Q: An arginine juts from a strand of the growth inhibitor PemK of Skermanella aerolata, at a site that also holds several hydrophobic side chains. PemK is the target, and the binder is a helical miniprotein of 78 residues.

Target sequence: MPFPTPRPGLVIDYSYLWLAKHRQGQVEGTQDQPCVIMLATEGAANGTVITVAPITHSPPQDDAAVEIPAATKQRHGLDAERSWVVISEVIRFVWAGPHLRPISRENAGRFDYGMLPPALFTRIRNLLVENARQRRIGLVVRQE

Starting binder: DEDKKELKKALAILSDEAQKMVQAGSPEGQDAQQAVLEAQLVLESESIKKAARKIEKAVKKAGVKDKKIEKALKRAMQ

Co-folded model of the target and the binder:
């Protein structure tokens, strides 16, 4: 089954390894998370290098997250719980990698929830740029 | 645009070099990774000149000396 073409704004399901767990020495994700692709760049070696920001149901402790409107979640087949894109950490990996997950057991050939609306994506990206400028982004590189 | 393509190539080189520094345990490597991440995001969202300035900072942090990158930066900032 072919994977979707990765591009900024695409929402995928990924076996995400949270920064705090990585710092404790974990190398495996603890659960599948929807994630937004923020960058899809050609690496110096072969392959496309992907940077994702995770989507969580945990309300942010500060303003380091962007809420996804309920209507957007419904259109993309995401669950009904309130969700936020976290802009304080990202994971980088080579597409498609061993941690990409199909979005449902019923359609094991589908690996994405579609593209975020451009205005929402732009807001997320602008906040991520500001955090990067202030060196407030935790970056984890996932190995195979 | 040709300038953007060349800056993307520079960023790929810088990203790989910053990762090697981190894997070697260099504290400068983490700083270089943040600079590369910022430059990558700026290149996709802001002007070529702004991105070139961020890439120039990333070059210094990663300690990369590459004449093709220097030429690409000069062209992008003119």
């Amino acid at each position: 089954m072919p994977f979707p073409t990765p591009r900024p704004g695409l929402v995928i399901d990924y076996s995400y390894l949270w920064l705090a767990k990585h710092r404790q020495g974990q190398v495996e994700g603890t659960q599948d998370q929807p994630c937004v692709i923020m960058l899809a760049t050609e690496g110096a070696a072969n392959g496309t290098v992907i940077t994702v920001a995770p989507i969580t149901h945990s309300p942010p402790q500060d303003d380091a997250a962007v809420e996804i409107p309920a209507a957007t979640k419904q259109r993309h087949g995401l669950d009904a719980e309130r969700s936020w894109v976290v802009i304080s950490e990202v994971i980088r990996f080579v597409w498609a990698g061993p941690h990409l997950r199909p979005i449902s057991r019923e359609n094991a050939g589908r690996f994405d929830y579609g593209m975020l609306p451009p205005a929402l994506f732009t807001r997320i990206r602008n906040l991520l740029v500001e955090n990067a400028r202030q060196r407030r982004i935790g970056l984890v590189v996932r190995q195979e | 645009d040709e300038d953007k393509k060349e800056l993307k190539k520079a960023l790929a080189i810088l990203s790989d070099e910053a990762q090697k520094m981190v894997q070697a345990g260099s504290p400068e490597g983490q700083d270089a990774q943040q600079a590369v991440l910022e430059a990558q995001l700026v290149l996709e969202s802001e002007s070529i000149k702004k991105a070139a300035r961020k890439i120039e900072k990333a070059v210094k942090k990663a300690g990369v000396k590459d004449k093709k990158i220097e030429k690409a930066l000069k062209r992008a900032m003119q």

How are mutations to this binder judged?

A: Every structure and every change in binding described here is a computer prediction, with no laboratory measurement behind it.

Q: What does Glu38Tyr, in the binder's second helix, do?

A: It is predicted to boost binding. The glutamate lies against target Arg133 and forms a salt bridge with it. Tyrosine gives up the bridge but keeps the packing and extends it to Val129 and Ala132 on the same target helix. Binder Lys54 also no longer sits near the like charge of Arg133. Covering this surface with a ring seems to be worth more than the ion pair, and Tyr38 is carried forward.

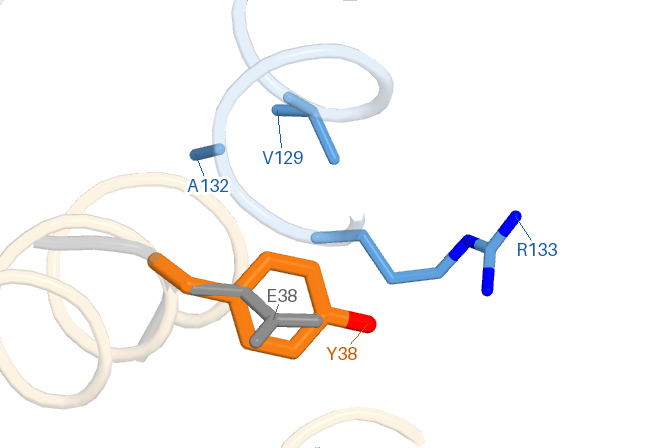
Glu38Tyr, with the old side chain in gray, the new one in orange, and target Val129, Ala132 and Arg133 in blue. In every panel, a dashed line is a polar contact in that particular model; the description keeps to bonds found in a majority of the models.

Q: And Leu41Val, one turn along that helix?

A: Predicted affinity is far lower. Leucine reaches target Leu39, Leu128 and Val129, whereas the shorter valine misses Leu39, and binder Tyr38 loses Val129 as well. Leucine's length is probably needed to span this hydrophobic patch from strand to helix, so Leu41 stays.

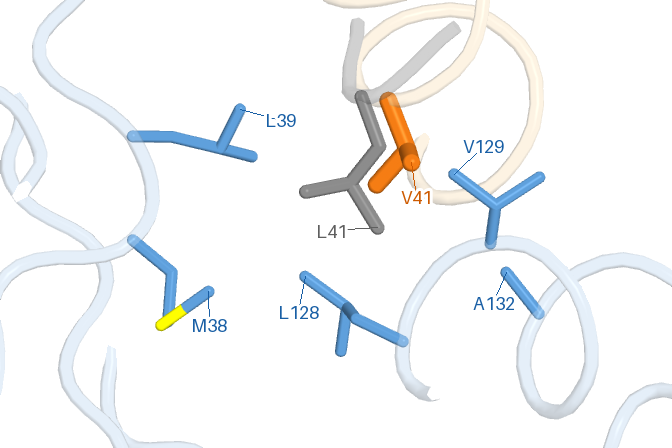
Leu41Val beside target Met38, Leu39, Leu128, Val129 and Ala132.

Q: How about Asp1Ser, Asp16Glu, Gln19Asn and Leu73Ile together?

A: This variant scores above the best design so far. In the binder's first helix, Asp16 only grazes target Ala44 and Ala45, while the longer glutamate settles against Ala44, and binder Ala12 picks up that alanine too. Shortening Gln19 loosens its contact with target Val141. Positions 1 and 73 have no lasting contact before or after. A closer fit to the target loop may explain the gain, though no mutation is tested alone. All four are carried forward with Tyr38.

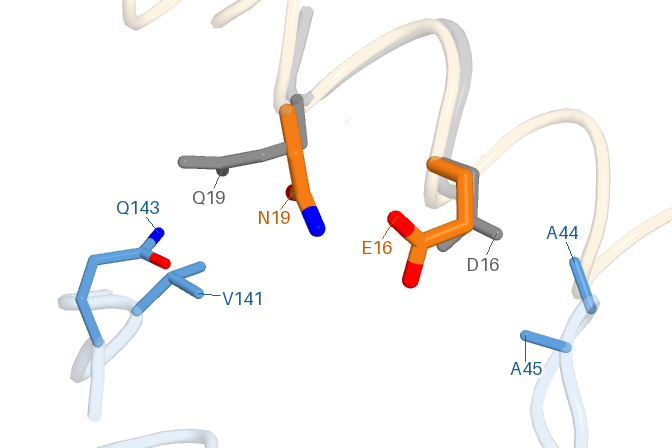
Asp16Glu and Gln19Asn with target Ala44, Ala45, Val141 and Gln143.

Q: What comes of Ala12Gly, Tyr38Ala, Lys61Tyr and Ala62Ile?

A: They are predicted to diminish binding sharply, and none is kept. Gly12 loses target Gly43 and Ala44, and Ala38 retains only a faint touch on Ala132 where the ring used to lie. Binder positions 61 and 62 lose their marginal contact with target Arg135. Elsewhere, binder Glu16 leaves Ala44, Leu37 leaves target Leu139, and Lys54 is again near Arg133. The lost packing is a likely cause, but the blame cannot be divided.

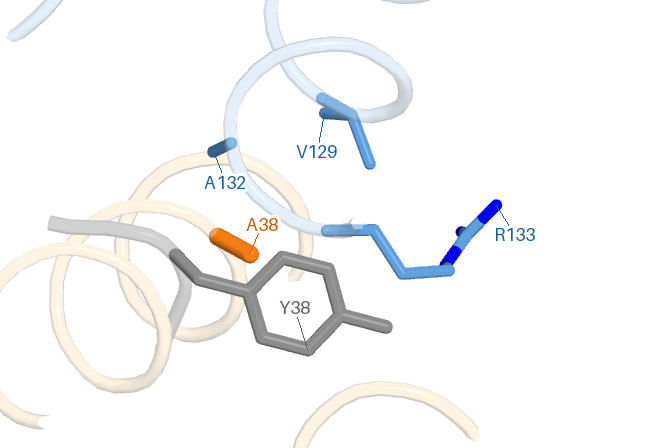
Tyr38Ala facing target Val129, Ala132 and Arg133.

Q: What happens with Lys67Pro, in the binder's fourth helix?

A: Predicted affinity is essentially unchanged. Neither residue makes a steady contact with the target. Proline often disrupts a helix, but no cost shows here, and with no gain either the lysine remains.

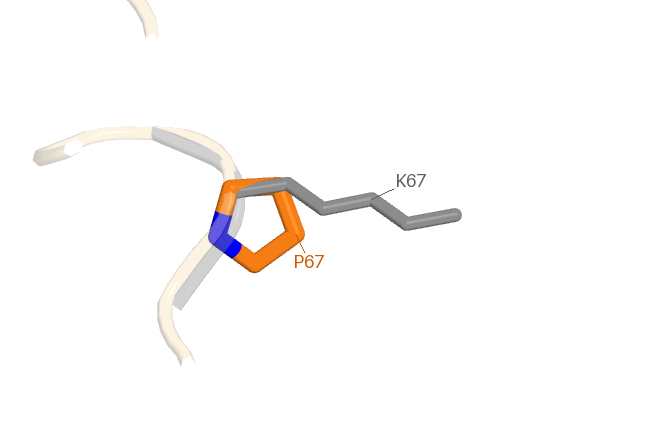
Lys67Pro, with no target residue near enough to be drawn.

Q: How does the binder fare with Ala12Leu, Tyr38Glu, Ser45Glu and Lys61Leu?

A: It scores below the best design so far. Leu12 adds target Thr41 to its loop contacts, Glu45 adds a salt bridge to the packing on target Arg125, and Leu61, like the lysine, only brushes Arg135. Binder Asp31 and Gln34 also gain contacts along the target loop from Arg135 to Ile137. Against that, Glu38 gives up Val129 and Ala132, and binder Glu16 comes off Ala44. Losing the ring may outweigh the additions, although this variant does not isolate it.

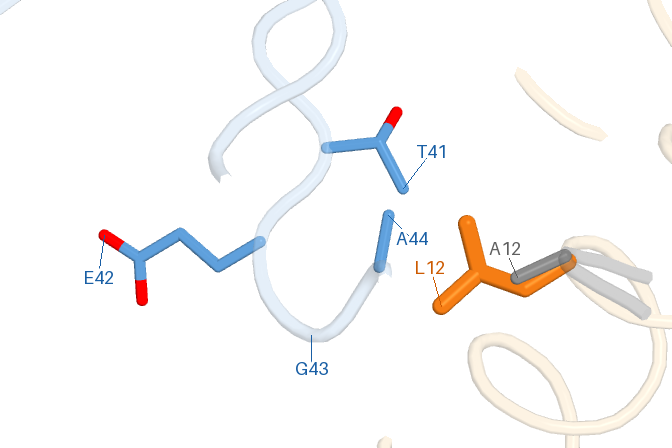
Ala12Leu next to target Thr41, Glu42, Gly43 and Ala44.

Q: And with Asn19Asp, Leu37Phe, Tyr38Phe and Gln40Arg?

A: That variant scores about level with the best design so far and is not adopted. Leu37 rests on target Ile137 and Leu139; phenylalanine keeps Ile137 and trades Leu139 for Leu39, Thr51, Val90, Leu128 and Ala132. Asp19 forms a salt bridge with target Arg92, the strand arginine, but Arg40 puts a like charge there in place of a hydrogen bond. Phe38 loses target Val129, and binder Gln34 stops packing on Arg135. Gains and losses may simply cancel.

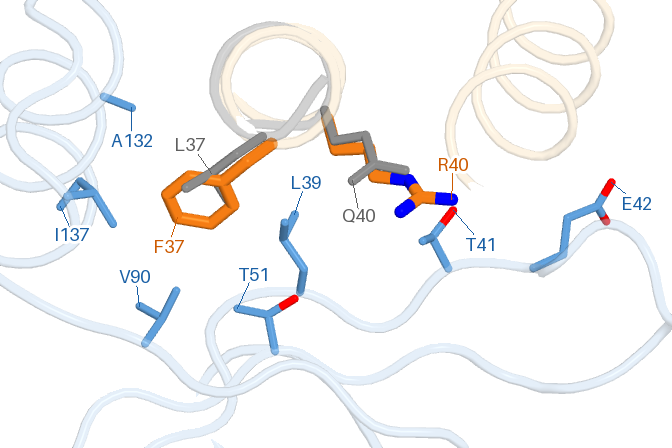
Leu37Phe and Gln40Arg among target Leu39, Thr41, Glu42, Thr51, Val90, Ala132 and Ile137.

Q: What is the effect of Asp31Glu?

A: Predicted binding holds steady, and Asp31 stays. Either acid forms a salt bridge with target Arg135, which suggests that the flexible arginine accommodates both lengths. Binder Ala12 loses its contact with target Ala44 at no evident cost.

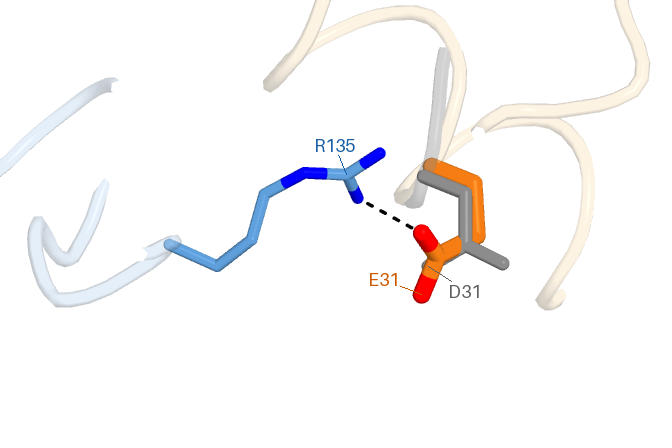
Asp31Glu with target Arg135.

Q: What about Glu46Phe, in the loop after the binder's second helix?

A: The mutation is predicted to diminish binding. The glutamate has no stable partner on the target, while phenylalanine lies on Val129, and binder Ser45 gains a hydrogen bond to target Arg125. Binder Glu16 does lose Ala44, but the contacts do not clearly explain the decline.

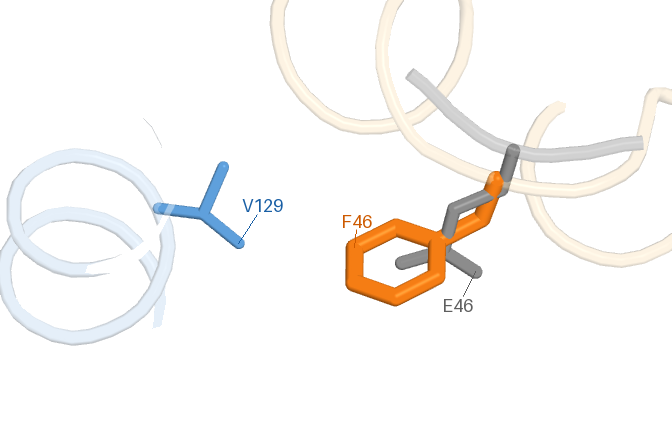
Glu46Phe with target Val129.

Q: How does Gln23Ala, in the binder's first helix, compare?

A: It scores about the same and is left out. The glutamine only skims target Gln143 and alanine makes no steady contact, so there appears to be little to lose here.

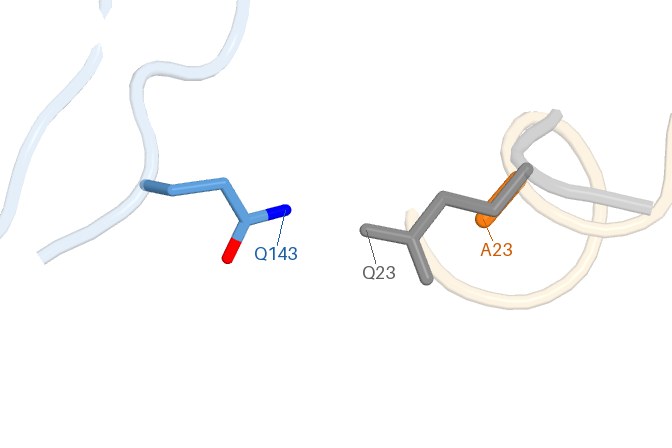
Gln23Ala near target Gln143.

Q: What do Glu16Ser, Gln34Leu, Leu37Arg and Ala62Gly do as a set?

A: Predicted affinity is much lower. The binder cannot be placed reliably on the target, so only the old contacts can be described. Glu16 lies on target Ala44, Gln34 packs on Arg135 and hydrogen bonds to the Ile137 backbone, Leu37 covers Ile137 and Leu139, and Ala62 just reaches Arg135. A leucine side chain cannot make that hydrogen bond, and Arg37 would bring charge to a hydrophobic surface near target Arg92. Either could contribute.

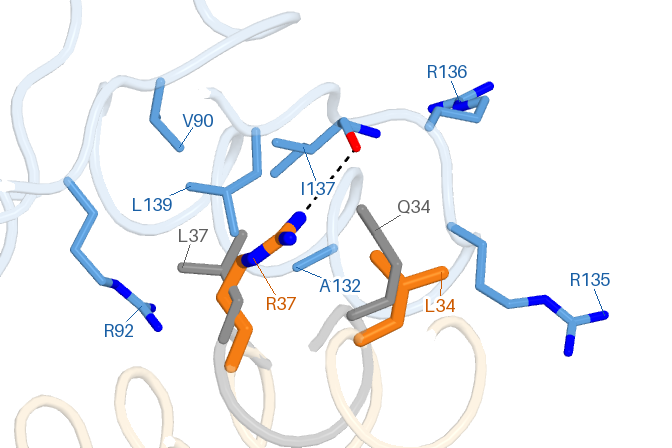
Leu37Arg and Gln34Leu with target Val90, Arg92, Ala132, Arg135, Arg136, Ile137 and Leu139.

Q: And Ala76Gly, near the binder's C terminus?

A: There is no real change in predicted affinity. Neither residue engages the target from this spot on the fourth helix. Glycine tends to loosen helices, but any such effect goes unseen, and Ala76 is retained.

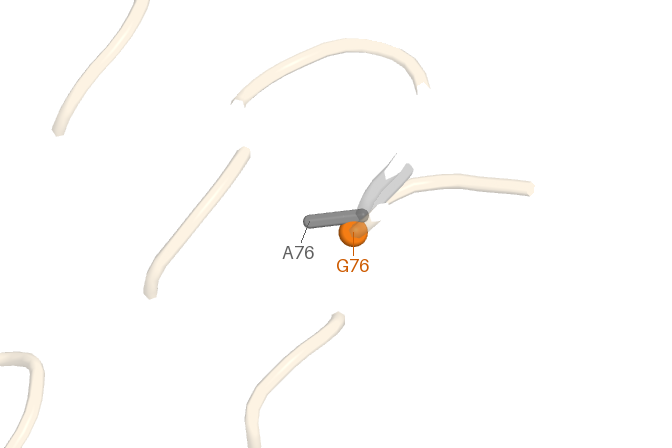
Ala76Gly, with no target residue within drawing range.

Q: Where does a variant with Gln33Tyr, Gln34Asn, Tyr38Glu and Ile69Leu land?

A: It scores below the best design so far. Gln33 hardly meets the target, whereas Tyr33 packs on Ile137 and Leu139 and hydrogen bonds to the Gly138 backbone. Asn34 swaps packing on Arg135 for further backbone hydrogen bonds, to target Ala132 and Arg135. Binder Asn19 and Gln23 gain contacts too, and position 69 stays clear. However, Glu38 regains the Arg133 salt bridge at the expense of Val129 and Ala132, binder Ala12 and Glu16 leave Ala44, and Asp31 loses its bridge. The result fits a preference for tyrosine over glutamate at 38, though the other mutations may share in it.

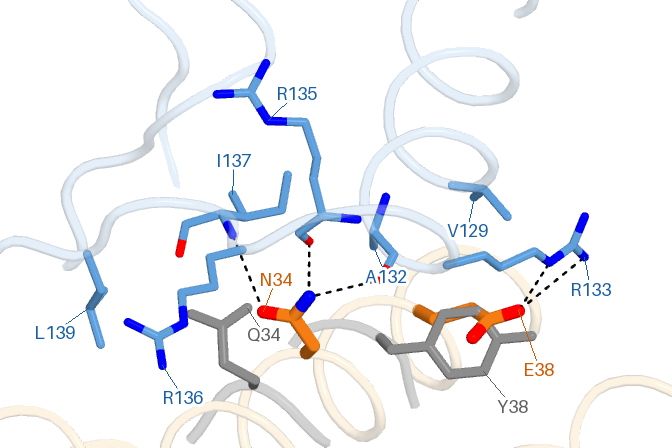
Gln34Asn and Tyr38Glu with target Val129, Ala132, Arg133, Arg135, Arg136, Ile137 and Leu139.

Q: What is predicted for Gln33Thr, Leu37Val, Tyr38His and Gln40Trp?

A: Together they are expected to diminish binding greatly. Val37 leaves target Ile137 and Leu139 for Arg92, and His38 misses target Val129. Trp40 keeps target Leu39 and adds Thr41 but forfeits the hydrogen bond to Arg92. Thr33 does pick up Leu139, while binder Ala12 slips off Ala44. Thinner hydrophobic cover from the middle of the second helix is a plausible reason.

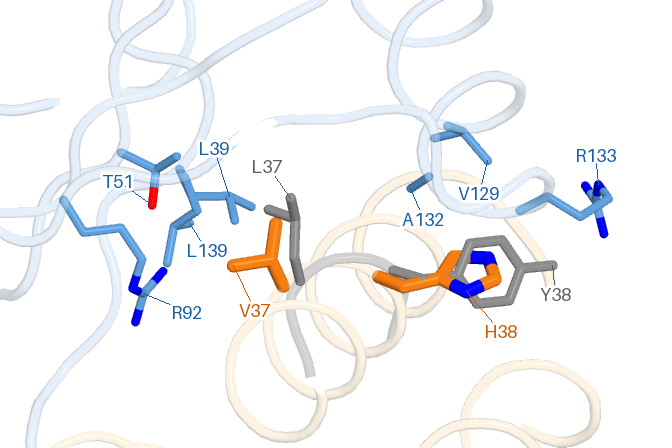
Leu37Val and Tyr38His with target Leu39, Thr51, Arg92, Val129, Ala132, Arg133 and Leu139.

Q: And Leu37Glu on its own?

A: That scores far below the best design so far. Glutamate keeps target Leu139, hydrogen bonds to Thr51 and forms a salt bridge with Arg92, but it loses Ile137. Its neighbours shift too: binder Gln34, Tyr38 and Gln40 lose packing on target Arg135, Val129 and Leu39 respectively, while binder Glu44 gains Leu39. The new polar bonds probably do not repay the cost of stripping water from a carboxylate in such a hydrophobic spot.

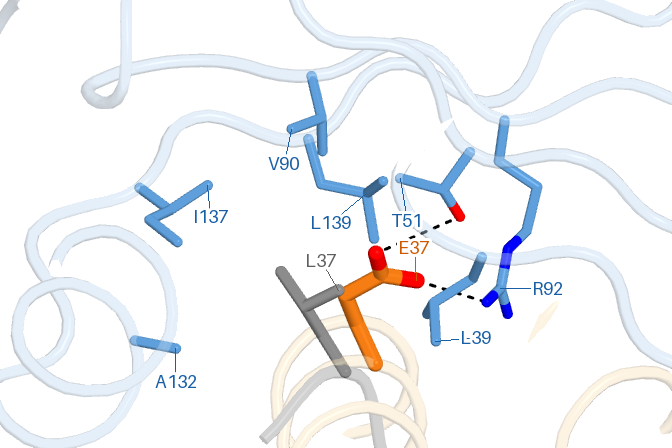
Leu37Glu among target Leu39, Thr51, Val90, Arg92, Ala132, Ile137 and Leu139.

Q: How do Ala12Val, Gln40Val, Leu41Phe and Ser45Asp turn out?

A: Predicted affinity is lower by a wide margin. Val12 keeps the same loop contacts, and Val40 holds target Leu39 but cannot hydrogen bond to Arg92. Phe41 adds target Met38 and Arg125 to the leucine's partners, Asp45 exchanges packing on Arg125 for a salt bridge, and binder Asn19 and Gln34 gain contacts. The missing hydrogen bond or a crowded ring might be responsible, but the contacts alone do not account for so large a drop.

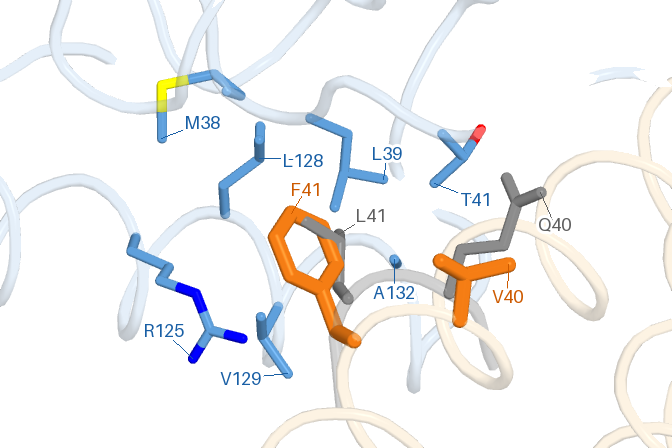
Leu41Phe and Gln40Val with target Met38, Leu39, Thr41, Arg125, Leu128, Val129 and Ala132.

Q: Which design is best overall?

A: It is the one carrying Glu38Tyr with Asp1Ser, Asp16Glu, Gln19Asn and Leu73Ile. Its predicted affinity is far higher than that of the starting binder, and its interface is modelled with confidence.

Final binder: SEDKKELKKALAILSEEANKMVQAGSPEGQDAQQAVLYAQLVLESESIKKAARKIEKAVKKAGVKDKKIEKAIKRAMQ

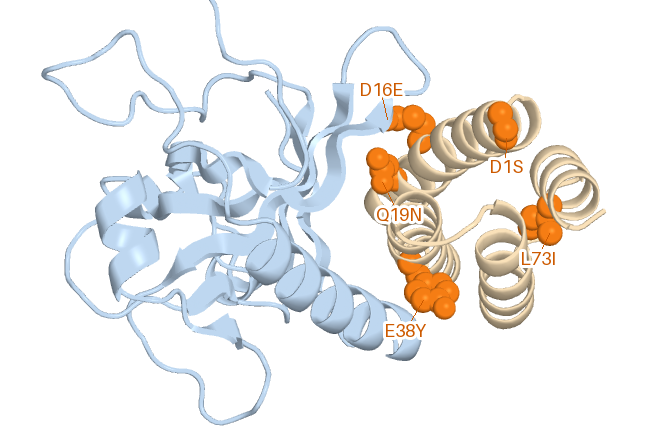
The whole final complex, with the target in pale blue, the binder in pale orange and the side chains that differ from the start as orange spheres.

Q: So what does this target want from a binder?

A: The predictions favor a helix that lays sizeable, uncharged side chains across the target's hydrophobic surface. At binder position 41 that means leucine, reaching target Leu39, Leu128 and Val129. At 37 it means leucine against Ile137 and Leu139, and at 38 tyrosine over Val129, Ala132 and Arg133. Phenylalanine at 37 and 38 looks tolerable, though it is seen only alongside other mutations.

Around that core, the favored binder has an acid at 31 for target Arg135, Gln34 bonded to the Ile137 backbone, Gln40 bonded to Arg92, Ser45 against Arg125, and Ala12 and Glu16 on the loop at target Ala44. Their separate contributions are less certain.

The predictions argue most clearly against glutamate at 37 and valine at 41, and against giving up the tyrosine at 38 for an acid. They favor keeping the hydrophobic core covered over adding salt bridges at its expense.